User: The target is an MmcQ/YjbR family DNA-binding protein from Bacillota.
Target sequence: MTRREFEKHILETYGIEPDFPWQDKSNAVFRHPLGKKWFALVMDIPKSRLGEKDESVVDVVNLKCPPSLVSSFCQDNGIYHAYHMNKANWISVVLADADEDEIKTLTDISFNLTIKKLAKNKIENENKGTL
Starting binder, the first baseline: MSEELIEHIKKIGIKHLELIKEVDPEKFEEYLEKMKKMKNPEDAFEVMDDIQDDFQIDEFYGQFLSMPPEEAAEVAFVVFKELAEYFEKLRQ

Modelled complex:
Amino acid sequence: MTRREFEKHILETYGIEPDFPWQDKSNAVFRHPLGKKWFALVMDIPKSRLGEKDESVVDVVNLKCPPSLVSSFCQDNGIYHAYHMNKANWISVVLADADEDEIKTLTDISFNLTIKKLAKNKIENENKGTL
Amino acid sequence: MSEELIEHIKKIGIKHLELIKEVDPEKFEEYLEKMKKMKNPEDAFEVMDDIQDDFQIDEFYGQFLSMPPEEAAEVAFVVFKELAEYFEKLRQ
Repeated sequence: MTRREFEKHILETYGIEPDFPWQDKSNAVFRHPLGKKWFALVMDIPKSRLGEKDESVVDVVNLKCPPSLVSSFCQDNGIYHAYHMNKANWISVVLADADEDEIKTLTDISFNLTIKKLAKNKIENENKGTL
Repeated sequence: MSEELIEHIKKIGIKHLELIKEVDPEKFEEYLEKMKKMKNPEDAFEVMDDIQDDFQIDEFYGQFLSMPPEEAAEVAFVVFKELAEYFEKLRQ
């Protein structure tokens, strides 16, 4: 999917528009309206930054991921260990290369993981069963 | 790695950690301990992720986005070590 299609998906599914908290307009943050915690960071980077020999610029979304699933998802086409984020908790997904339904699923996982952090005191006493 | 850049980012870090200390002393101590325990540059991203989870400090995080991630990790590692030393000196 394209970056514009991803942004449209987020708007249609969650009602959230991209935020540009820095002067660089290429880095878009998607954050929860309450508490402002971000669940997606879109960057345009040379594909060589992901270990490929291709120098073409691609759109990557960084998404929060359960640590136990990171290695499994990174076996899938277009999904990499995190760029510029904590590799234990994040993955980098090439929007043009990854499966569209998987992108949507991973985005929803990240969205729900970041809600739990906003409600730490209410959720901390329960396991991860809220999903 | 520029000494001016490190000092600039350190000043931003001191500002925000002082604010965190005022509003949530327990989280401040947690971050300080994690900074002291870092063993490699990649550990700095874990500390930053923890702080970002709780406080959403775009000004601090934005200092690193223009760098390659390997450089960002090394700069953050140095900055966090110096922040930990700064605050440890204040409590002695």
The structures and binding effects discussed here all come from computation, not from measurement. The first candidate makes two replacements in the binder, Leu65Phe in helix 4 and Pro68Val in the loop after it. What happens?

Model: The pair is predicted to diminish binding strongly, so the baseline stays. In the baseline, Leu65 packs against the target's Trp22, while Pro68 only grazes the target's Arg49 and His84. With both replacements, the model finds no reliable placement for the binder. The larger Phe may not fit where Leu did, but the two changes can't be separated.

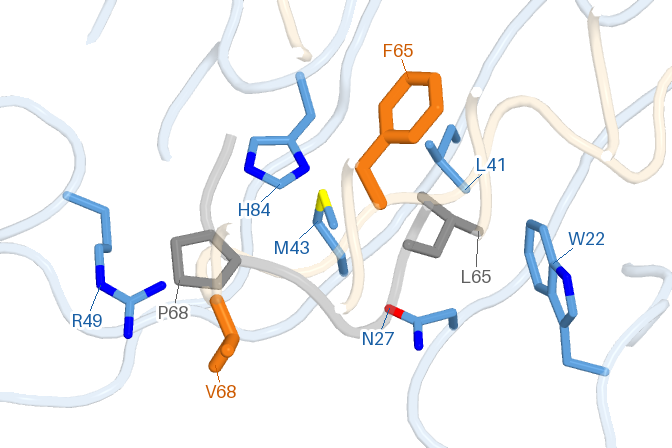
Leu65Phe and Pro68Val, with the old side chains in gray, the new ones in orange and target residues including Trp22, Arg49 and His84 in blue. The close-ups each come from a single predicted structure, whose polar contacts are dashed; the text counts only contacts that most of the models share.

User: Now take Pro69Asp and Glu70Lys, side by side at the start of helix 5. Do they help?

Model: They are predicted to boost binding, and this candidate becomes the baseline. Pro69 packed on the target's Tyr83 and His84. Asp69 keeps the Tyr83 contact, hydrogen-bonds to the backbone of His84 and forms a salt bridge with the target's Lys87. Residue 70 has no steady contact before or after. The new charge pairing at 69 is a likely reason, though the replacements came together.

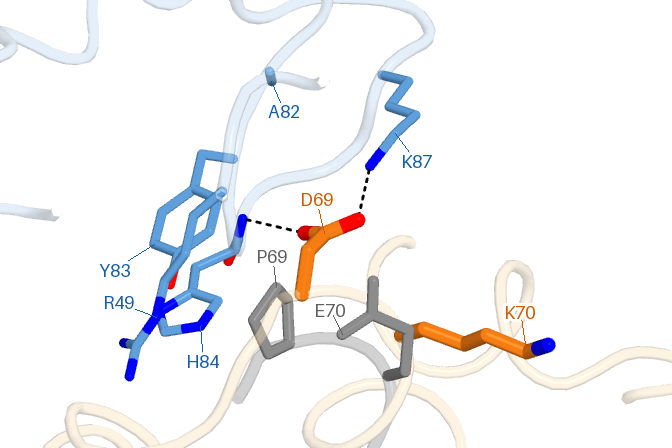
Pro69Asp and Glu70Lys, near the target's Tyr83, His84 and Lys87.

User: From that new baseline, helix 3 takes three replacements: Glu42Ser, Glu46Asp and Asp49Ser. What is the effect?

Model: Together they are predicted to diminish binding by a large margin, and the baseline is kept. Before, Glu42 made a salt bridge with the target's Lys87, Glu46 lightly touched Asn86, and Asp49 hydrogen-bonded to Asn86, Asn89 and Trp90. The candidate has no dependable pose to compare. Two acidic side chains are lost on a face that meets a lysine and several polar groups, which may be the problem, but no single replacement can be blamed.

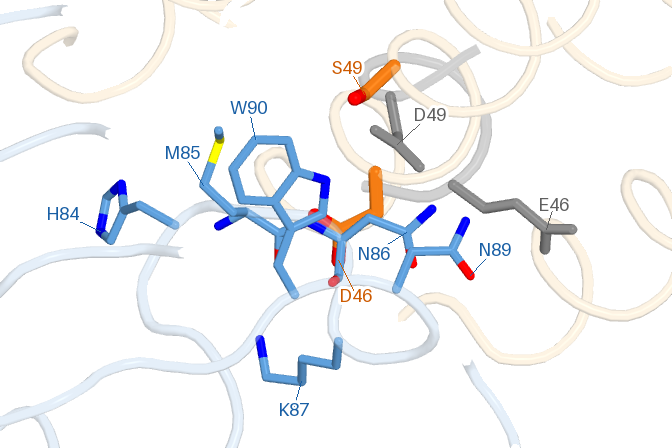
Asp49Ser and Glu46Asp, near the target's Asn86, Asn89 and Trp90.

User: Val23Lys is a single replacement in helix 1. Does it matter?

Model: Yes: it is predicted to boost binding, and the baseline now carries Lys23. Neither Val23 nor Lys23 has a steady contact with the target. Elsewhere, Asp49 trades its hydrogen bonds to the side chains of Asn86 and Asn89 for one to the backbone of Asn86, and Gln56 stops packing on Lys37. These shifts don't explain the gain. An effect on the binder itself is possible, but the contacts can't show it.

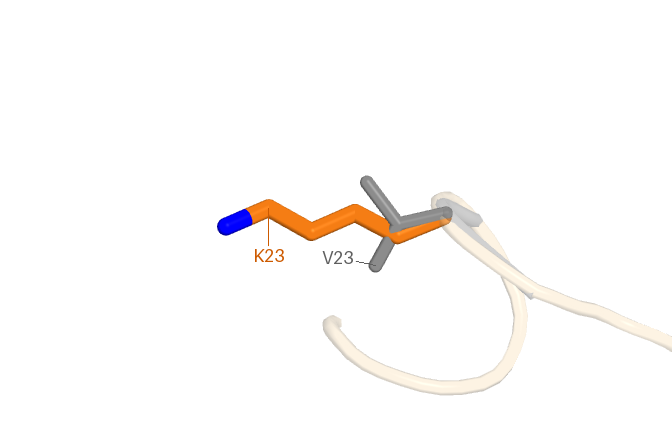
Val23Lys, with no target residue close enough to be drawn.

User: Next come Glu42Ile in helix 3 and Asp69Arg in helix 5. How does that candidate fare?

Model: Binding is predicted to diminish strongly, so neither replacement is carried forward. Asp69 had a salt bridge with the target's Lys87; Arg69 sits close to that same lysine with a like charge, although it does hydrogen-bond to the backbone of Tyr83 and Met85. Residue 42 has no steady contact either way, and Phe45 loses its packing on His84 and Met85. Repulsion between Arg69 and Lys87 is a plausible cause, but Glu42Ile may contribute.

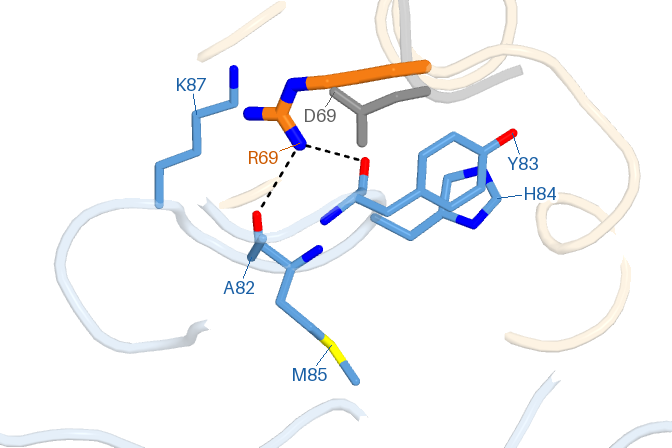
Asp69Arg, near the target's Tyr83, Met85 and Lys87.

User: What about Glu46Tyr in helix 3 combined with Asp58Met and Leu65Gly in helix 4?

Model: This trio is predicted to diminish binding greatly, and the baseline holds. Asp58 had a salt bridge with the target's Arg31 and a backbone hydrogen bond to Trp22. Met58 packs on Pro21, Trp22, Val29 and Trp38 but can't replace the charge pairing. Gly65 loses Leu65's packing on Trp22 and Asn27, while Tyr46 adds contact with Ala88. The whole pose shifts, so the cost can't be pinned on one position. Losing both a charge and a greasy side chain from helix 4 probably hurts.

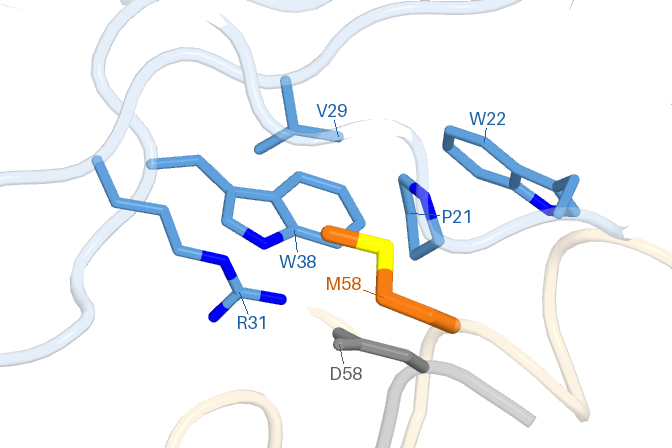
Asp58Met, near the target's Pro21, Trp22, Arg31 and Trp38.

User: Consider Gly62Glu and Phe64Thr in helix 4, with Pro68Leu in the following loop. Is that better or worse?

Model: Much worse: the candidate is predicted to diminish binding sharply, and the baseline is unchanged. Gly62 and Phe64 had only slight contact with the target's Trp22 and His84, respectively, while Pro68 packed on Arg49. No trustworthy pose emerges for the new version, so the contacts can't say which replacement does the harm. Glu62 brings bulk and charge where there was only glycine, which may be hard to accommodate.

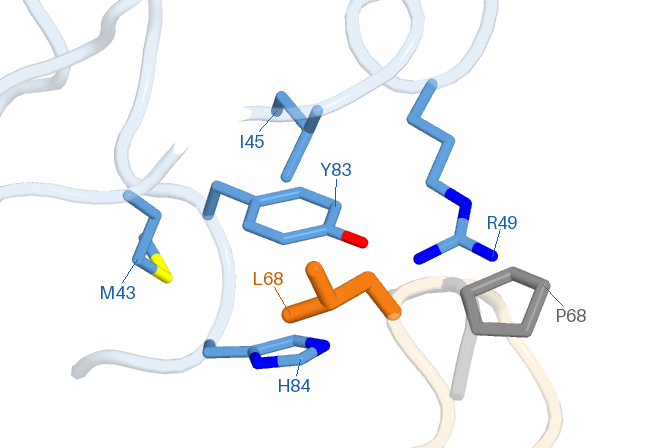
Pro68Leu, with the candidate laid onto the earlier pose, near the target's Met43, Arg49 and His84.

User: Then three more: Glu42Lys and Asp53Glu in helix 3, plus Asp69Pro in helix 5. What do the predictions say?

Model: Binding is predicted to diminish by a wide margin; the baseline remains. Asp53 had salt bridges with the target's Lys64 and Lys117. Glu53 pairs with Lys37 and Lys64 instead, so it keeps useful charge contacts. Pro69 still packs on Tyr83 and His84 but gives up Asp69's salt bridge with Lys87. That loss is a reasonable suspect, yet Lys42 also adds positive charge to the binder, and the three effects are not isolated.

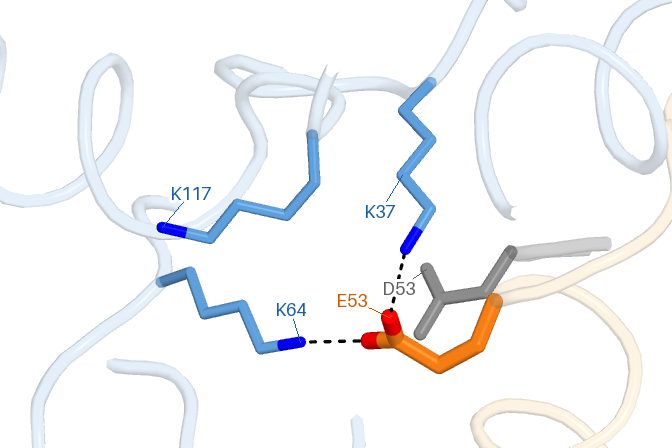
Asp53Glu, near the target's Lys37, Lys64 and Lys117.

User: Asp49Val tests helix 3 with a single replacement. What does it do?

Model: It is predicted to diminish binding, so Asp49 stays in the baseline. Asp49 packed on the target's Met85 and hydrogen-bonded to the backbone of Asn86. Val49 packs on both residues but has no polar group in its side chain to make that bond. Gln56 and Asp53 gain hydrogen bonds to Trp38 and Trp90, evidently without making up the difference. The lost polar contact is the likely reason.

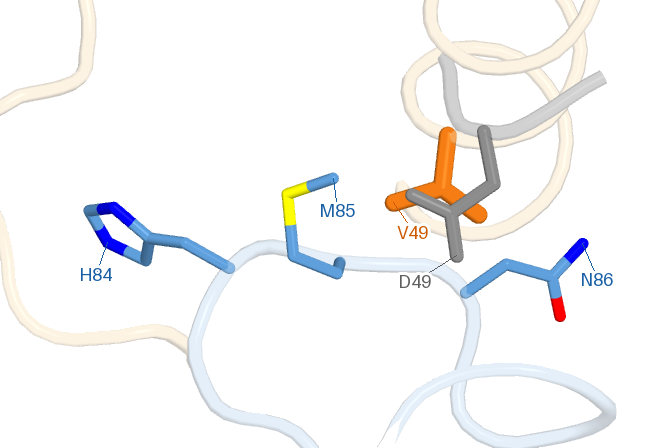
Asp49Val, with the old binder laid onto the new pose, near the target's His84, Met85 and Asn86.

User: How about Glu42Met in helix 3 with Ala72Val in helix 5?

Model: The pair is predicted to leave binding about the same, and the baseline is not replaced. Glu42 had no steady contact in this baseline, whereas Met42 packs on the target's Lys87. Ala72 only brushed His84; Val72 packs on it. Against those gains, Glu46 loses its packing on Asn86 and Leu65 loses its packing on Asn27. Gains and losses may roughly cancel.

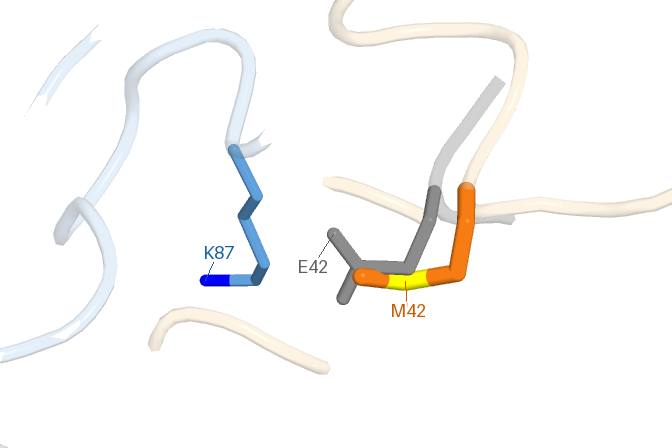
Glu42Met, near the target's Lys87.

User: Another combination: Ile9Val in helix 1, Gln56Gly in the loop after helix 3, and Tyr61Phe in helix 4. Where does it land?

Model: It is predicted to boost binding and becomes the baseline. Tyr61 packed on the target's Trp22, Trp38, Leu41 and Met85 and hydrogen-bonded to the backbone of His84. Phe61 gives up that bond but keeps the packing and adds His84 to it. Gly56 loses Gln56's contact with Lys36, and residue 9 touches nothing on the target. An aromatic, fully nonpolar side chain seems to suit this pocket, though the gain belongs to the set.

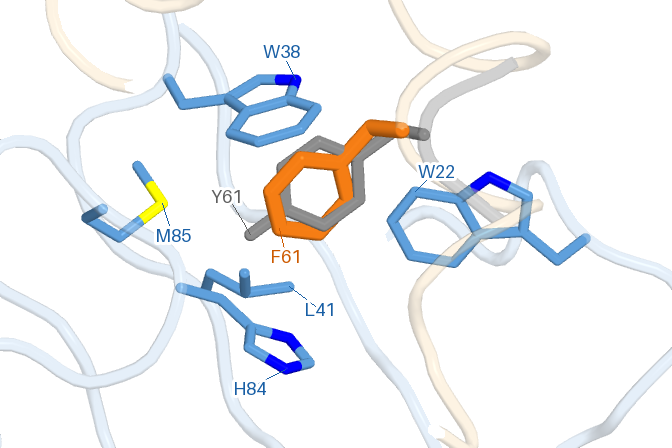
Tyr61Phe, near the target's Trp22, Trp38, Leu41, His84 and Met85.

User: With that baseline, Asp53Tyr is tried alone in helix 3. Does an aromatic residue work there?

Model: Less well: the replacement is predicted to diminish binding, and Asp53 is retained. Asp53 packed on the target's Lys37 and had a salt bridge with Lys64. Tyr53 still packs on Lys37 and makes a backbone hydrogen bond to it, but it carries no negative charge to pair with Lys64. Losing that pairing among lysines is the likely cost.

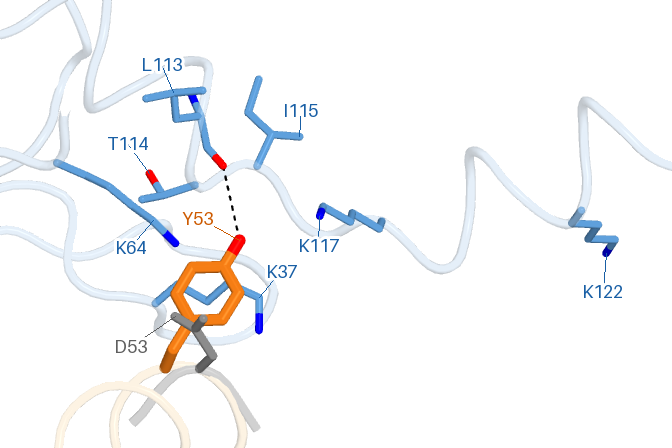
Asp53Tyr, near the target's Lys37, Lys64 and Lys117.

User: Back to position 49, with Asp49His as the only replacement. His is polar too, so can it stand in?

Model: Apparently not: it is predicted to diminish binding strongly, and the baseline keeps Asp49. In this baseline, Asp49 hydrogen-bonds to the target's Asn86, Asn89 and Trp90. His49 packs on Met85 and Asn86 but makes none of those bonds. Phe61 also loses contact with Leu41 and His84. Being polar is evidently not enough; the small, negatively charged Asp seems to fit this polar cluster better.

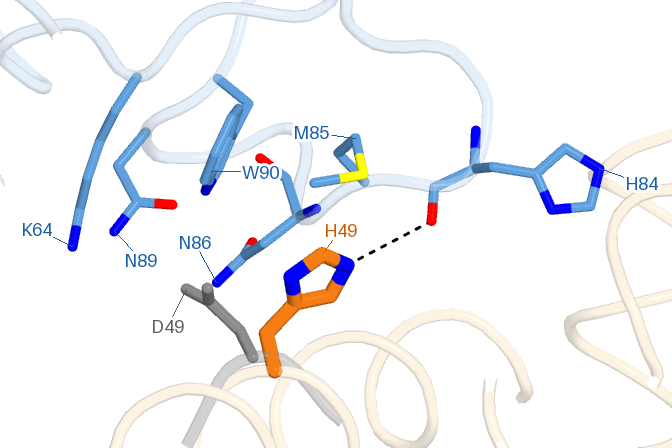
Asp49His, near the target's Asn86, Asn89 and Trp90.

User: Glu26Lys in helix 2, Phe61Met in helix 4 and Asp69Pro in helix 5 come together. What is the result?

Model: They are predicted to diminish binding heavily, so the baseline stands. Phe61 packed on five target residues, and Met61 keeps only Trp38. Pro69 again lacks the salt bridge with Lys87, and residue 26 has no steady contact either way. The pose moves as well. Losing a broad aromatic contact and a charge pairing would both be expected to cost something, but the shares are unknown.

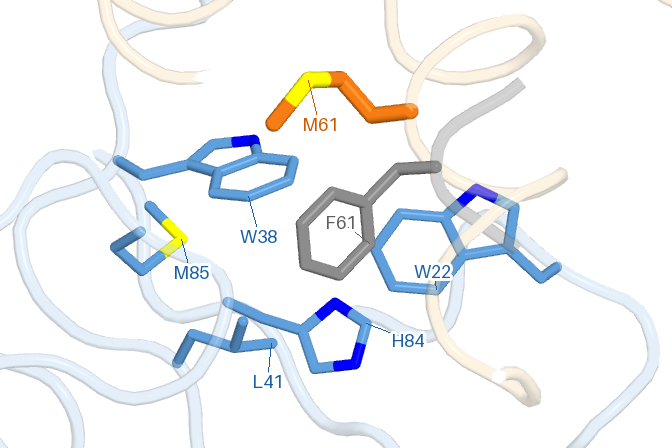
Phe61Met, near the target's Trp22, Trp38, Leu41, His84 and Met85.

User: Suppose the charge at 69 is kept, with Asp69Glu, alongside Phe55Glu near the end of helix 3. Is that tolerated?

Model: Not fully: the pair is predicted to diminish binding. The baseline is kept. Glu69 preserves Asp69's salt bridge with the target's Lys87 and its hydrogen bond to the backbone of His84, so its contacts don't account for the loss. Phe55 had no steady contact; Glu55 packs on Lys36. Meanwhile, Asp53 loses its salt bridge with Lys64 and Phe61 its contact with His84, which may be part of the reason.

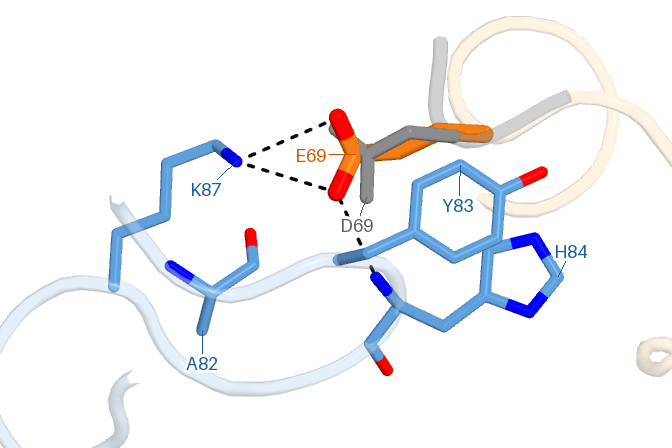
Asp69Glu, near the target's Tyr83, His84 and Lys87.

User: Lys23Arg in helix 1, Phe45Leu in helix 3 and Pro68Met in the loop are next. How do they do?

Model: Poorly: binding is predicted to diminish by a large amount, with the baseline unchanged. Phe45 packed on the target's His84 and Met85, and Pro68 on Arg49; Lys23 touched nothing. No confident arrangement is predicted for the candidate. Leu45 is smaller and not aromatic, so weaker packing there is a fair guess, but the combination hides each contribution.

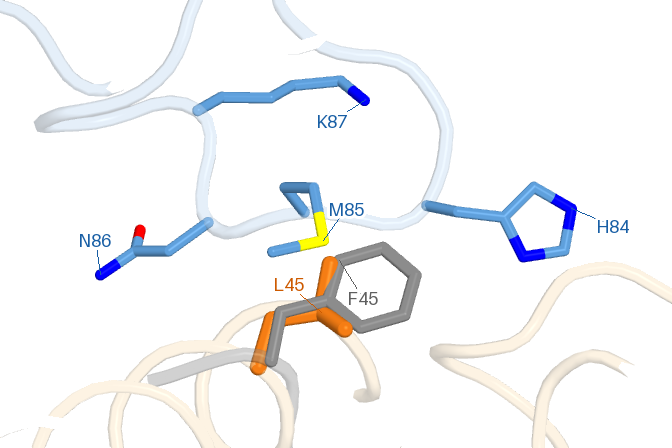
Phe45Leu, near the target's His84, Met85 and Asn86.

User: Met67Phe changes only the loop between helices 4 and 5. What follows?

Model: Binding is predicted to diminish strongly, and Met67 remains. Yet residue 67 makes the same backbone hydrogen bonds to the target's Tyr83 and His84 before and after. The only listed loss is Glu42's packing on Lys87. The contacts don't explain so large a drop; the bulkier ring may strain the loop, but that is a guess.

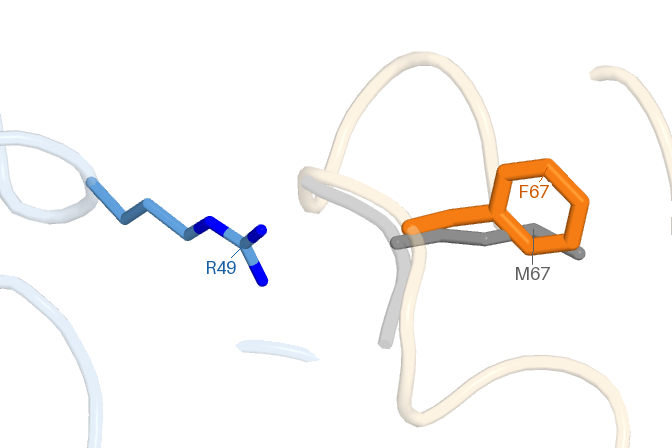
Met67Phe, near the target's Arg49.

User: And Leu19Tyr in helix 1 with Glu42Gln and Asp49Pro in helix 3?

Model: This candidate is predicted to diminish binding strongly, so the baseline survives. Pro49 barely reaches the target's Met85 and Asn86 and loses all of Asp49's hydrogen bonds. Gln42 has no charge, so the salt bridge with Lys87 goes too. Residue 19 has no steady contact in either version. Proline also tends to disrupt helices, a likely added cost, though the three replacements aren't separated.

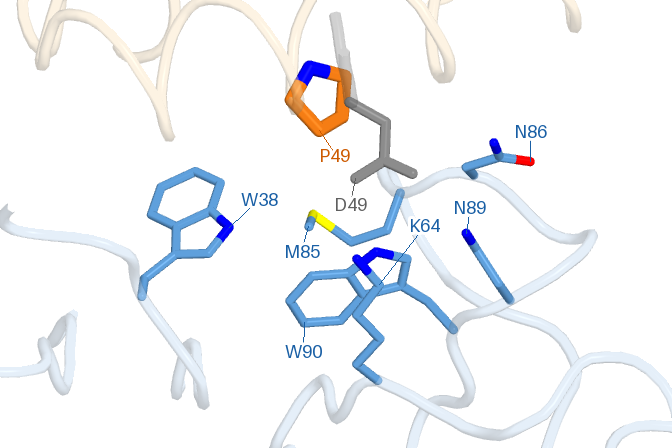
Asp49Pro, near the target's Asn86, Asn89 and Trp90.

User: Which design is the overall best, and how does it compare with the start?

Model: The best is the baseline set by Ile9Val, Gln56Gly and Tyr61Phe, which also carries Pro69Asp, Glu70Lys and Val23Lys. It is predicted to boost binding greatly relative to the starting binder.
Final design: MSEELIEHVKKIGIKHLELIKEKDPEKFEEYLEKMKKMKNPEDAFEVMDDIQDDFGIDEFFGQFLSMPDKEAAEVAFVVFKELAEYFEKLRQ

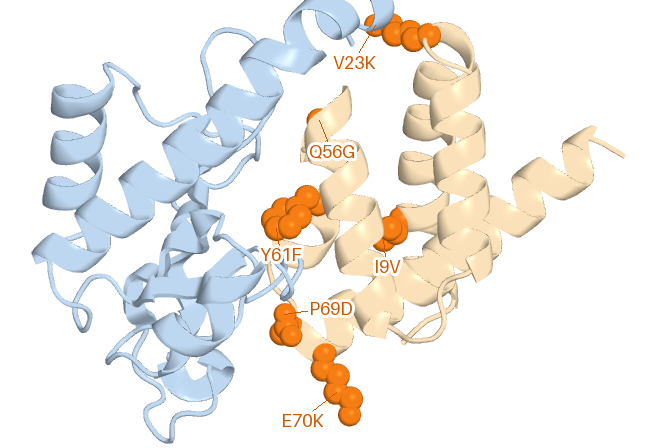
The whole final complex, with the target in pale blue, the binder in pale orange and the side chains that differ from the start as orange spheres.

User: So what does this target want from a binder?

Model: The predictions favor acidic side chains facing its lysines and arginine, around a nonpolar, aromatic core.

Position 49 gives the clearest lesson. Asp there meets the target's Asn86, Asn89 and Trp90, and Val or His alone is predicted to weaken binding. Asp53, facing Lys37 and Lys64, is also favored over Tyr in a single replacement. Asp69 pairs with Lys87, and Asp58 with Arg31. Every candidate that altered either Asp did worse, but always alongside other replacements. Glu42 can also pair with Lys87, although Met was tolerated there in one combination.

For the core, the predictions favor Phe61 against Trp22, Trp38, Leu41, His84 and Met85, Phe45 against His84 and Met85, and Leu65 against Trp22 and Asn27. Support for these three comes only from combinations. In the loop, Met67 is best left alone, since Phe by itself is costly for reasons the contacts don't reveal. Pro68, near Arg49, is also best kept: Val, Leu and Met all appeared in much weaker candidates, never alone.

What to avoid, then, is positive charge near Lys87, loss of the acidic group at 49 or 53, and shrinking the core. Lys23 is a reminder that a residue touching nothing on the target can still improve the prediction.